The target is an ABM domain-containing protein from Actinomycetota.

Target sequence: MPFARVVSFEGVSKDRMDEMNREMESGEPPEGFPPSELVALHDAEAEKSLVIIIFETEDDYKRGDEILDAMPAGDTPGRRTSVAKYNVAARMKS

Starting antibody, VH and VL, each chain numbered sequentially from its first residue: VH: EVQLVESGGGLVQPGGSLRLSCATSGYTYKYYSIHWMRQAPGKGLEWVAGIYAVSGSTSHNQRFMDRFTISVDKSTSTAYMQMNSLRAEDTAVYYCARVDYNPYQGYSEKILVWGQGTLVTVSS VL: DIQMTQSPSSLSASVGDRVTITCRASQDIKDSLNWYQQKPGKAPKLLIYYADTLQSGVPSRFSGSGSGTDYTLTISSLQPEDFATYYCQQDYERSWTFGQGTKVEIK

A model of the two together, with the target as the first chain:
Amino acid sequence: MPFARVVSFEGVSKDRMDEMNREMESGEPPEGFPPSELVALHDAEAEKSLVIIIFETEDDYKRGDEILDAMPAGDTPGRRTSVAKYNVAARMKS
Amino acid sequence: EVQLVESGGGLVQPGGSLRLSCATSGYTYKYYSIHWMRQAPGKGLEWVAGIYAVSGSTSHNQRFMDRFTISVDKSTSTAYMQMNSLRAEDTAVYYCARVDYNPYQGYSEKILVWGQGTLVTVSS
Amino acid sequence: DIQMTQSPSSLSASVGDRVTITCRASQDIKDSLNWYQQKPGKAPKLLIYYADTLQSGVPSRFSGSGSGTDYTLTISSLQPEDFATYYCQQDYERSWTFGQGTKVEIK
């Protein structure tokens, strides 16, 4: 059963988000990171972002979450306001 | 433990060039930025430029009008700043700082490390 | 560029005093504000990031507050080792900007 890790941020300027997107596009996942899909959403007017990572199993979610929580917050744009775990209840294309 | 060491400072004549180095040791984390600052004698801190190691993307203080360019060698974890067309007003201690980050939005403590600085003196 | 203005430029204080230093940004920087301490001949040391979060190993007498354009560093009871120059800095944009510094001297 897939699980989503949903992280919210505020105070994320477009300039900083654009740089983070370049870094993600140019880089590789952390060592040992489970198979996953990442969607980064940004509202440039409100300066809020959501980073959604979908893992195929709960065990992969737990490992991915541990890896990410051990990594430095550093120069990441904005302030993290929440981290939430969801089942992926439905996925549909039209 | 993360350590930064700047090198390459020294005495240079006006119009000359220097290349500063900023080396990280004891650390292999690949998501980081390097920022260069300077501080003229008796003056405050001034940001010069920054580079993101993975993308190679740079930002520069426009005050320096492209006289200073920065780069990073990921294989040696060393950042460089090439300073050209130096002027007496460029005399300062130059610092590098490394900021680690997580493009996947990690949450551990902030890692920001400064080097101890390297002196550049521009005079006849 | 985002301008950062510190106040005061210098102050004299006694050990045990409460010291307040302010920093004003030319625009809303969304709490992306850092505070540094620098002693003569030394590199700056990070004290506070994200306006109010204390860096590991920094004494609890240091605190940060503020939002929007106005930010404050407070030292609740000044100690002999706190005589230094303090800088604010924004990292809201990739291009960093420092305040001009505040020198805290012994009275």

Every structure and every binding outcome described here is computed, reflects only how good the interface is predicted to be, and has no experiment behind it.

### Variant 1: VH Q105E

Q105 lies in CDR-H3 of VH, where it rested against the target's F9 and V51. The substitution exchanged its neutral amide for a negatively charged carboxylate. It is predicted to be tolerated, with no real change, so the parent sequence stayed as it was. In the model, E105 formed salt bridges with target R5 and R80 and lay against V7, F9 and R80. Acid beside arginine is sound chemistry, but here it probably replaced adequate contacts without improving on them.

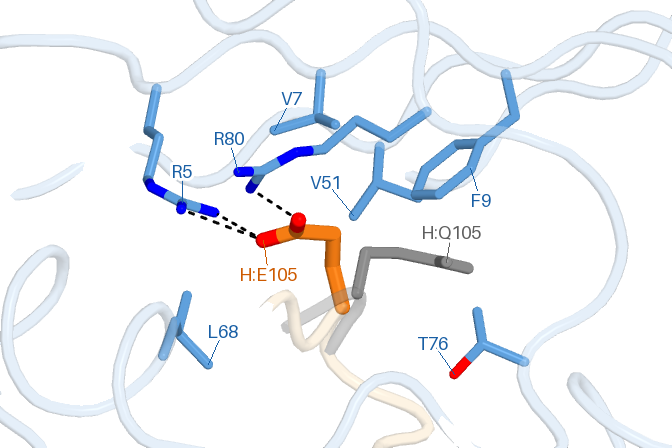
VH Q105E near target residues R5, F9 and R80, with the old side chain in gray, the new one in orange and the target in blue. In every panel, a dashed line is a polar contact in that particular model; a bond that most other predictions lack is treated as absent in the text.

### Variant 2: VH S55D and VH G106Y

S55, in CDR-H2, hydrogen-bonded to target E19 and E23 and touched R22. G106, in CDR-H3, made only slight contact with the target around L68, M71, A73 and R80. One substitution added a negative charge, the other a large aromatic ring. Together they are expected to hurt badly, and the parent sequence was kept. The model did not settle on a reliable placement, so there are no new contacts to interpret. Aspartate close to two glutamates may have caused repulsion, but the pair cannot be untangled.

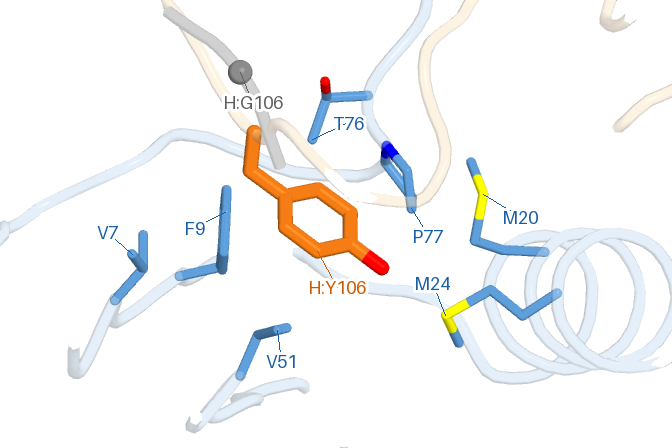
VH G106Y, with target residues including V7, F9, M20 and M24.

### Variant 3: VH Y104L and VL Y92N

Y104, in CDR-H3, sat among the target's P29, P30, F33, L38 and L68. On the other chain, Y92 in CDR-L3 touched S13 and E47, hydrogen-bonding to E47 through its side chain and to S13 through its backbone. Predicted binding is far weaker with both substitutions, and the parent sequence remained in place. Again no trustworthy pose emerged. A likely factor is that both replacements are smaller and lack an aromatic ring, though neither was tested alone here.

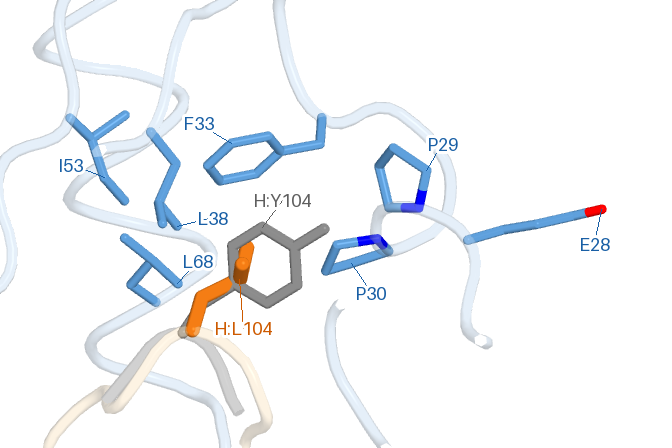
VH Y104L beside target residues P29, P30, F33, L38 and L68.

### Variant 4: VH S55Y and VL D91E

S55 still had its hydrogen bonds to target E19 and E23. D91, in CDR-L3, bonded to target R16 through its backbone, with its acidic side chain near D75. The variant is predicted to be damaging, and the parent sequence was retained. Y55 touched R22, E23 and S26 and kept its backbone bond to E23, but its side chain made neither of serine's hydrogen bonds. E91 reproduced the contacts of D91. Backbone pairings from VH Y107 and S108 to the target's M71 and A73 also disappeared. Tyrosine's bulk is a plausible cause, though not an isolated one.

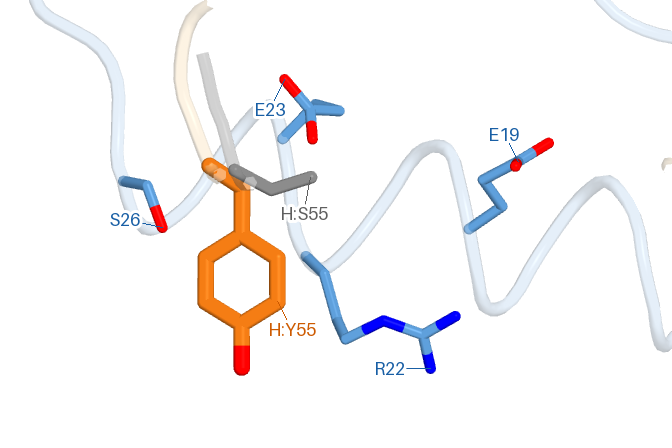
VH S55Y near target residues E19, R22, E23 and S26.

### Variant 5: VL Y50L and VL Y92N

Y50, in CDR-L2, lay against target G78 and R79 and hydrogen-bonded to R79 through both its side chain and its backbone. Y92 was still in contact with S13 and E47. With both tyrosines replaced, predicted affinity falls, and the parent sequence carried on unchanged. L50 kept the backbone bond and some contact with R79, while N92 kept only its backbone bond to S13. The probable reason is the loss of tyrosine's combined ring and hydroxyl contacts, but the two sites share the blame.

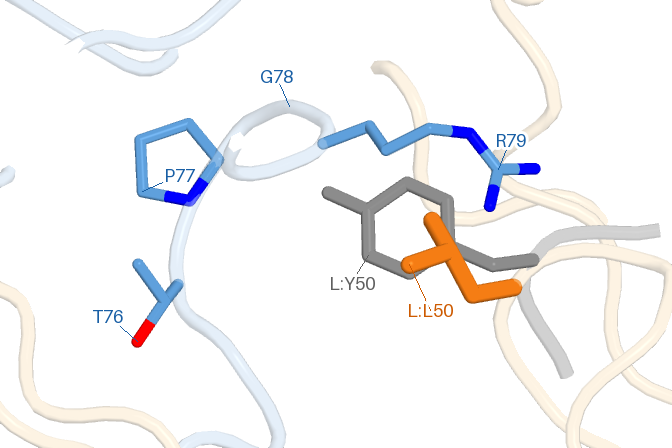
VL Y50L near target residues G78 and R79.

### Variant 6: VH Y107N

Y107, in CDR-H3, paired backbone to backbone with target M71, and its ring lay against R80. This single substitution put a smaller, polar side chain there. It is predicted to be advantageous, so the variant became the new parent sequence. N107 touched A73 instead. Nearby, Y52 gained contact with M20 and Q105 moved from F9 to L68, while S33 lost a hydrogen bond to D75. The listed contacts do not explain the gain; all they show is that the large ring was not needed.

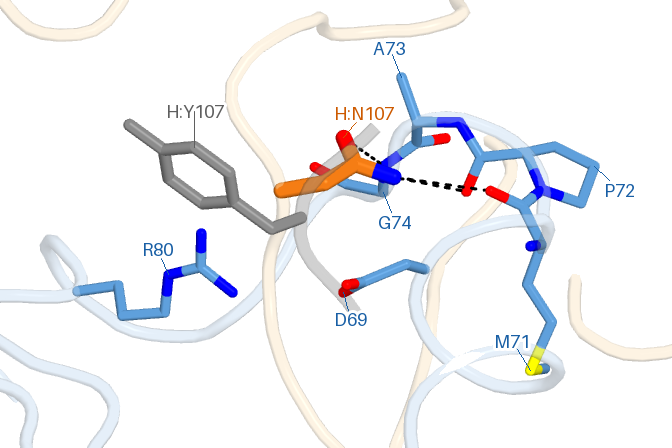
VH Y107N among target residues M71, A73 and R80.

### Variant 7: VH D100S and VL Y92L

In the new parent sequence, D100 of CDR-H3 paired through its backbone with target D75, and VL Y92 kept its contacts with S13 and E47. Replacing both is expected to hurt, and the parent sequence was not altered. S100 held the backbone pairing, added one with G74 and touched P72. L92 reached only G11, and VL R94 lost its salt bridge with D15. Leucine cannot hydrogen-bond to E47 through its side chain, which may account for part of the fall.

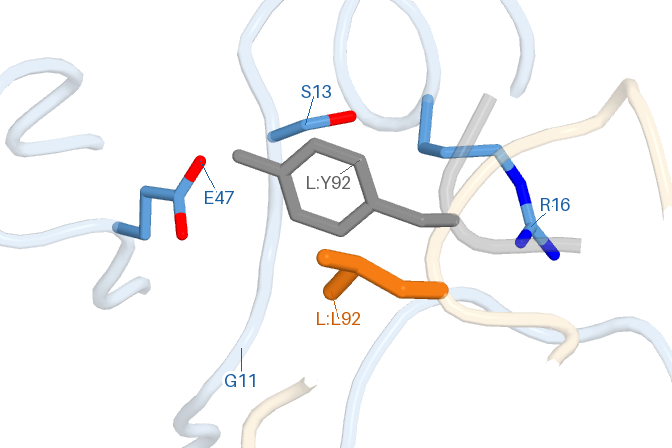
VL Y92L near target residues G11, S13 and E47.

### Variant 8: VH Y31F and VH S108D

Y31, in CDR-H1, hydrogen-bonded to the backbone of target E28 and touched M71. S108, in CDR-H3, had no steady contact with the target. Predicted binding is stronger with both substitutions, and the pair was carried forward as the new parent sequence. F31 kept M71 but gave up the hydrogen bond, and D108 came only slightly within reach of R80. Y104 also gained contact with M24 and M71. A negative charge near an arginine may have helped, though the two changes were never separated.

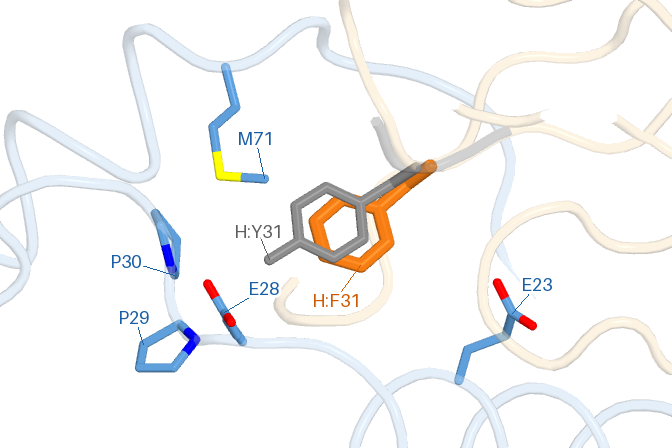
VH Y31F near target residues E28 and M71.

### Variant 9: VH Q105E and VL K30R

In this parent sequence, Q105 hydrogen-bonded to target R5 and R80 and touched V7 and L68. K30, in CDR-L1, made a salt bridge with E47 and lay against G11. The combination is predicted to be advantageous and became the new parent sequence. E105 touched V7 and F9, with no salt bridge recorded this time, and R30 repeated lysine's contacts. VH N107 gained a hydrogen bond to the backbone of D69. Since Q105E made no real difference in the first background, the gain may depend on K30R, on the altered surroundings or on both.

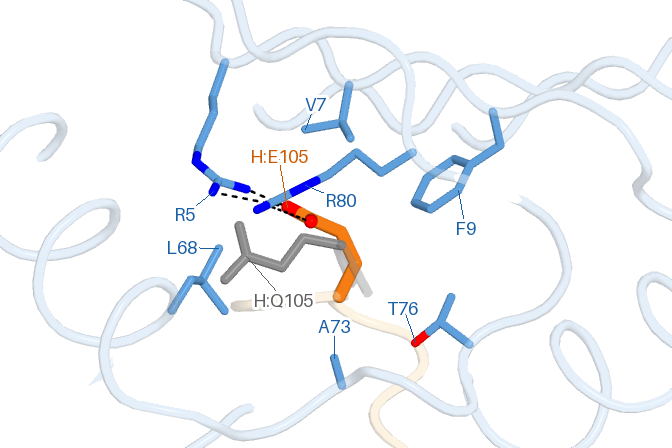
VH Q105E near target residues R5, V7, F9 and R80.

### Variant 10: VH K110I

K110, near the end of CDR-H3, formed a salt bridge with target D75. The substitution replaced its charged chain with a greasy, branched one. It is predicted to be severely damaging, and the parent sequence was kept. I110 merely rested against G74. Y52 and D100 both picked up hydrogen bonds to D75, yet these did not make up the loss. The likely reason is simple: isoleucine has no positive charge to offer an aspartate.

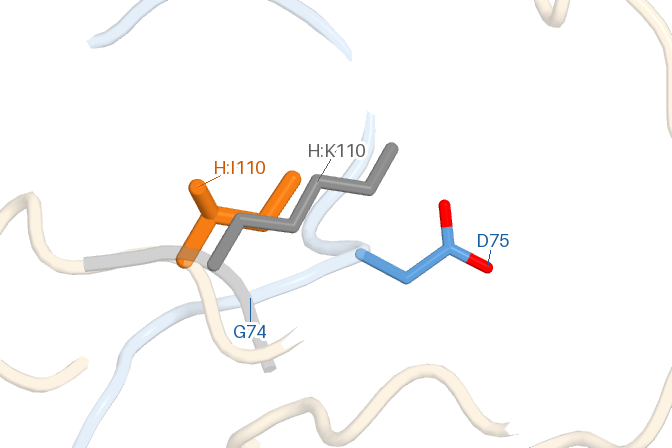
VH K110I near target residues G74 and D75.

### Variant 11: VH D100Y and VH K110I

D100 now made only marginal contact with target D75, while K110 held its salt bridge to that same residue. Predicted affinity falls sharply with both replaced, leaving the parent sequence in force. Y100 paired with D75 through its backbone, and I110 again settled against G74. The lost lysine charge is the probable main cause, as K110I alone was also badly damaging.

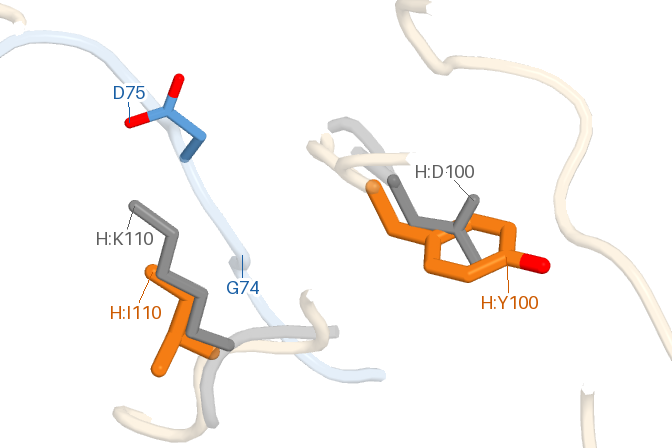
VH D100Y and K110I near target residues G74 and D75.

### Variant 12: VH K110I and VH I111E

K110 bridged to target D75, and its neighbor I111 rested against P72. Here a charge was removed at one position and an opposite one introduced at the next. The variant is expected to hurt severely, and the parent sequence stood. I110 touched G74, E111 still touched P72, and N107 lost its bonds to D69 and M71. Removing lysine's charge again offers the simplest explanation; any contribution from I111E is hidden.

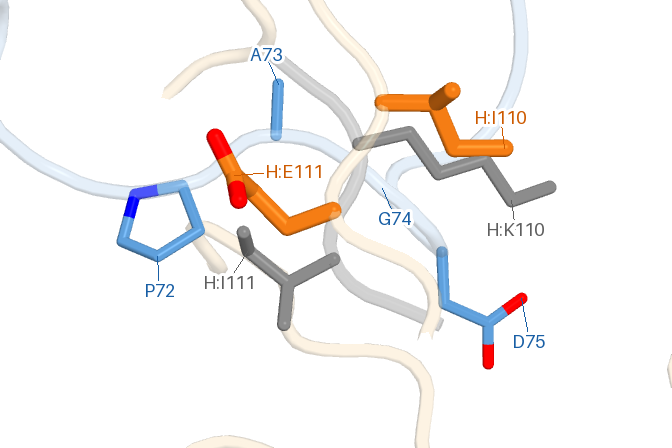
VH K110I and I111E near target residues P72, G74 and D75.

### Variant 13: VH D100Y and VH I111E

This variant left K110 in place. D100 was marginal at target D75, and I111 lay against P72. Predicted binding is weaker, and the parent sequence was unchanged. Y100 gained a backbone pairing with D75, and E111 kept contact with P72. These contacts do not account for the decline, although a charged side chain is a poorer match for proline than isoleucine.

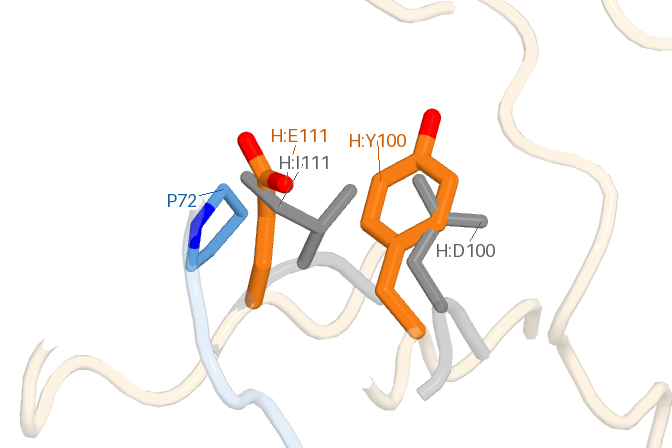
VH D100Y and I111E, with target residue P72.

### Variant 14: VH G106H and VL E93K

G106 bonded to target R80 through its backbone. VL E93, in CDR-L3, was only marginally in contact with D15 and R16. The double substitution is predicted to be highly damaging, and the parent sequence was retained. H106 pressed against F9, T76 and R80 without the backbone bond, K93 touched D15, and N107 lost its bonds to D69 and M71. Adding a ring where glycine had no side chain probably disturbed the loop, though E93K may also have contributed.

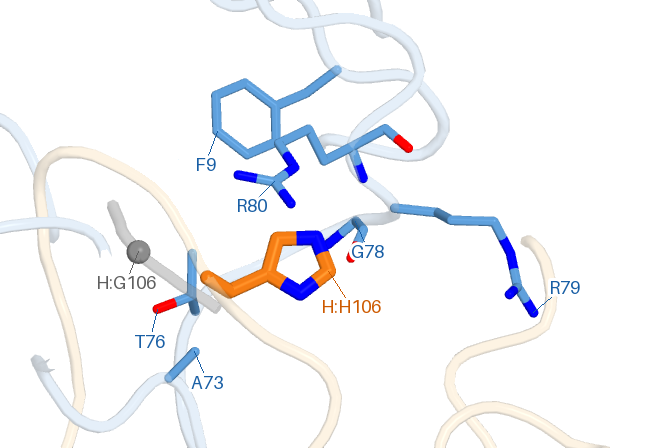
VH G106H near target residues F9, T76 and R80, with the old binder laid onto the new pose.

### Variant 15: VH D100Y

D100 was tested by itself, starting from its marginal contact with target D75. The substitution is predicted to be damaging, and the parent sequence remained. Y100 paired with D75 through its backbone, but its ring found no partner on the target. The contacts do not explain the drop, particularly as the change removed an acid from beside an acid.

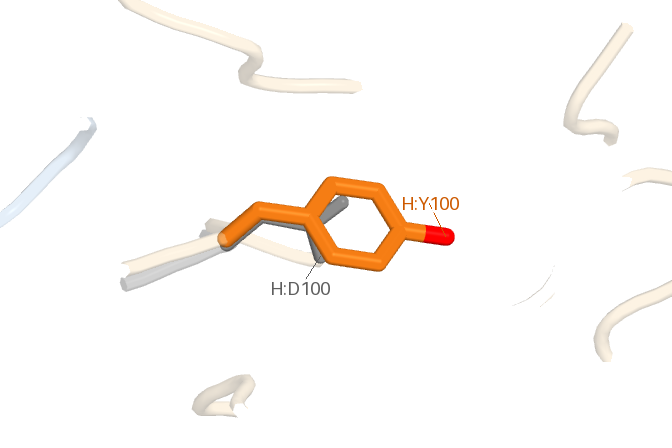
VH D100Y, where no target residue lies close enough to be drawn.

### The best design and what this target wants

The overall best was variant 9, which carries VH Y31F, Q105E, Y107N and S108D with VL K30R. Its predicted binding is far stronger than that of the starting antibody.

Final antibody, VH and VL: VH: EVQLVESGGGLVQPGGSLRLSCATSGYTYKFYSIHWMRQAPGKGLEWVAGIYAVSGSTSHNQRFMDRFTISVDKSTSTAYMQMNSLRAEDTAVYYCARVDYNPYEGNDEKILVWGQGTLVTVSS VL: DIQMTQSPSSLSASVGDRVTITCRASQDIRDSLNWYQQKPGKAPKLLIYYADTLQSGVPSRFSGSGSGTDYTLTISSLQPEDFATYYCQQDYERSWTFGQGTKVEIK

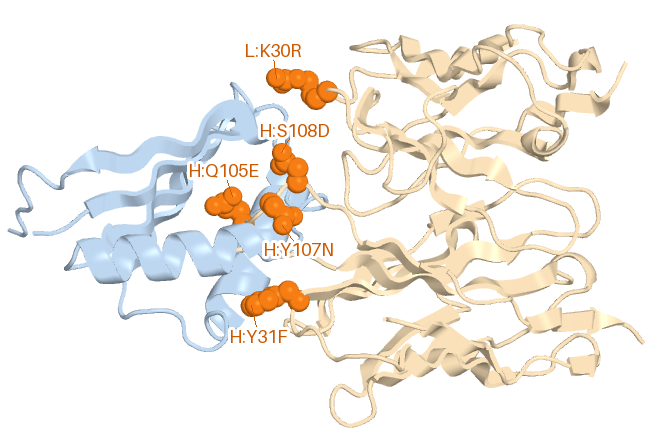
The whole final complex, with the target in pale blue, the binder in pale orange and the changed side chains as orange spheres.

The predictions favor matching charge to this target's mixed surface. The clearest lesson is VH K110, which faces D75: a positive side chain belongs there, and isoleucine was severely damaging every time. In the final model, VH D108 pairs with R80, VL R30 with E47, VL D31 and D52 with R79, and VL R94 with D15 and E19. Of these, D31, D52 and R94 were never varied, so their importance rests on contacts alone.

At VH 55, a small hydroxyl side chain suits E19 and E23; aspartate and tyrosine both appeared in losing pairs. Aromatic rings seem worth keeping at VH Y104, which sits by P29, P30 and L38, and at VL Y50 and Y92, though none was tested alone. VH 107 favors asparagine over tyrosine, and VH 105 accepts glutamate.

The predictions also advise against side chains at VH G106 and against tyrosine at VH D100. Replacing VH I111 with glutamate looks unwise too, but it was only ever tried alongside another harmful change.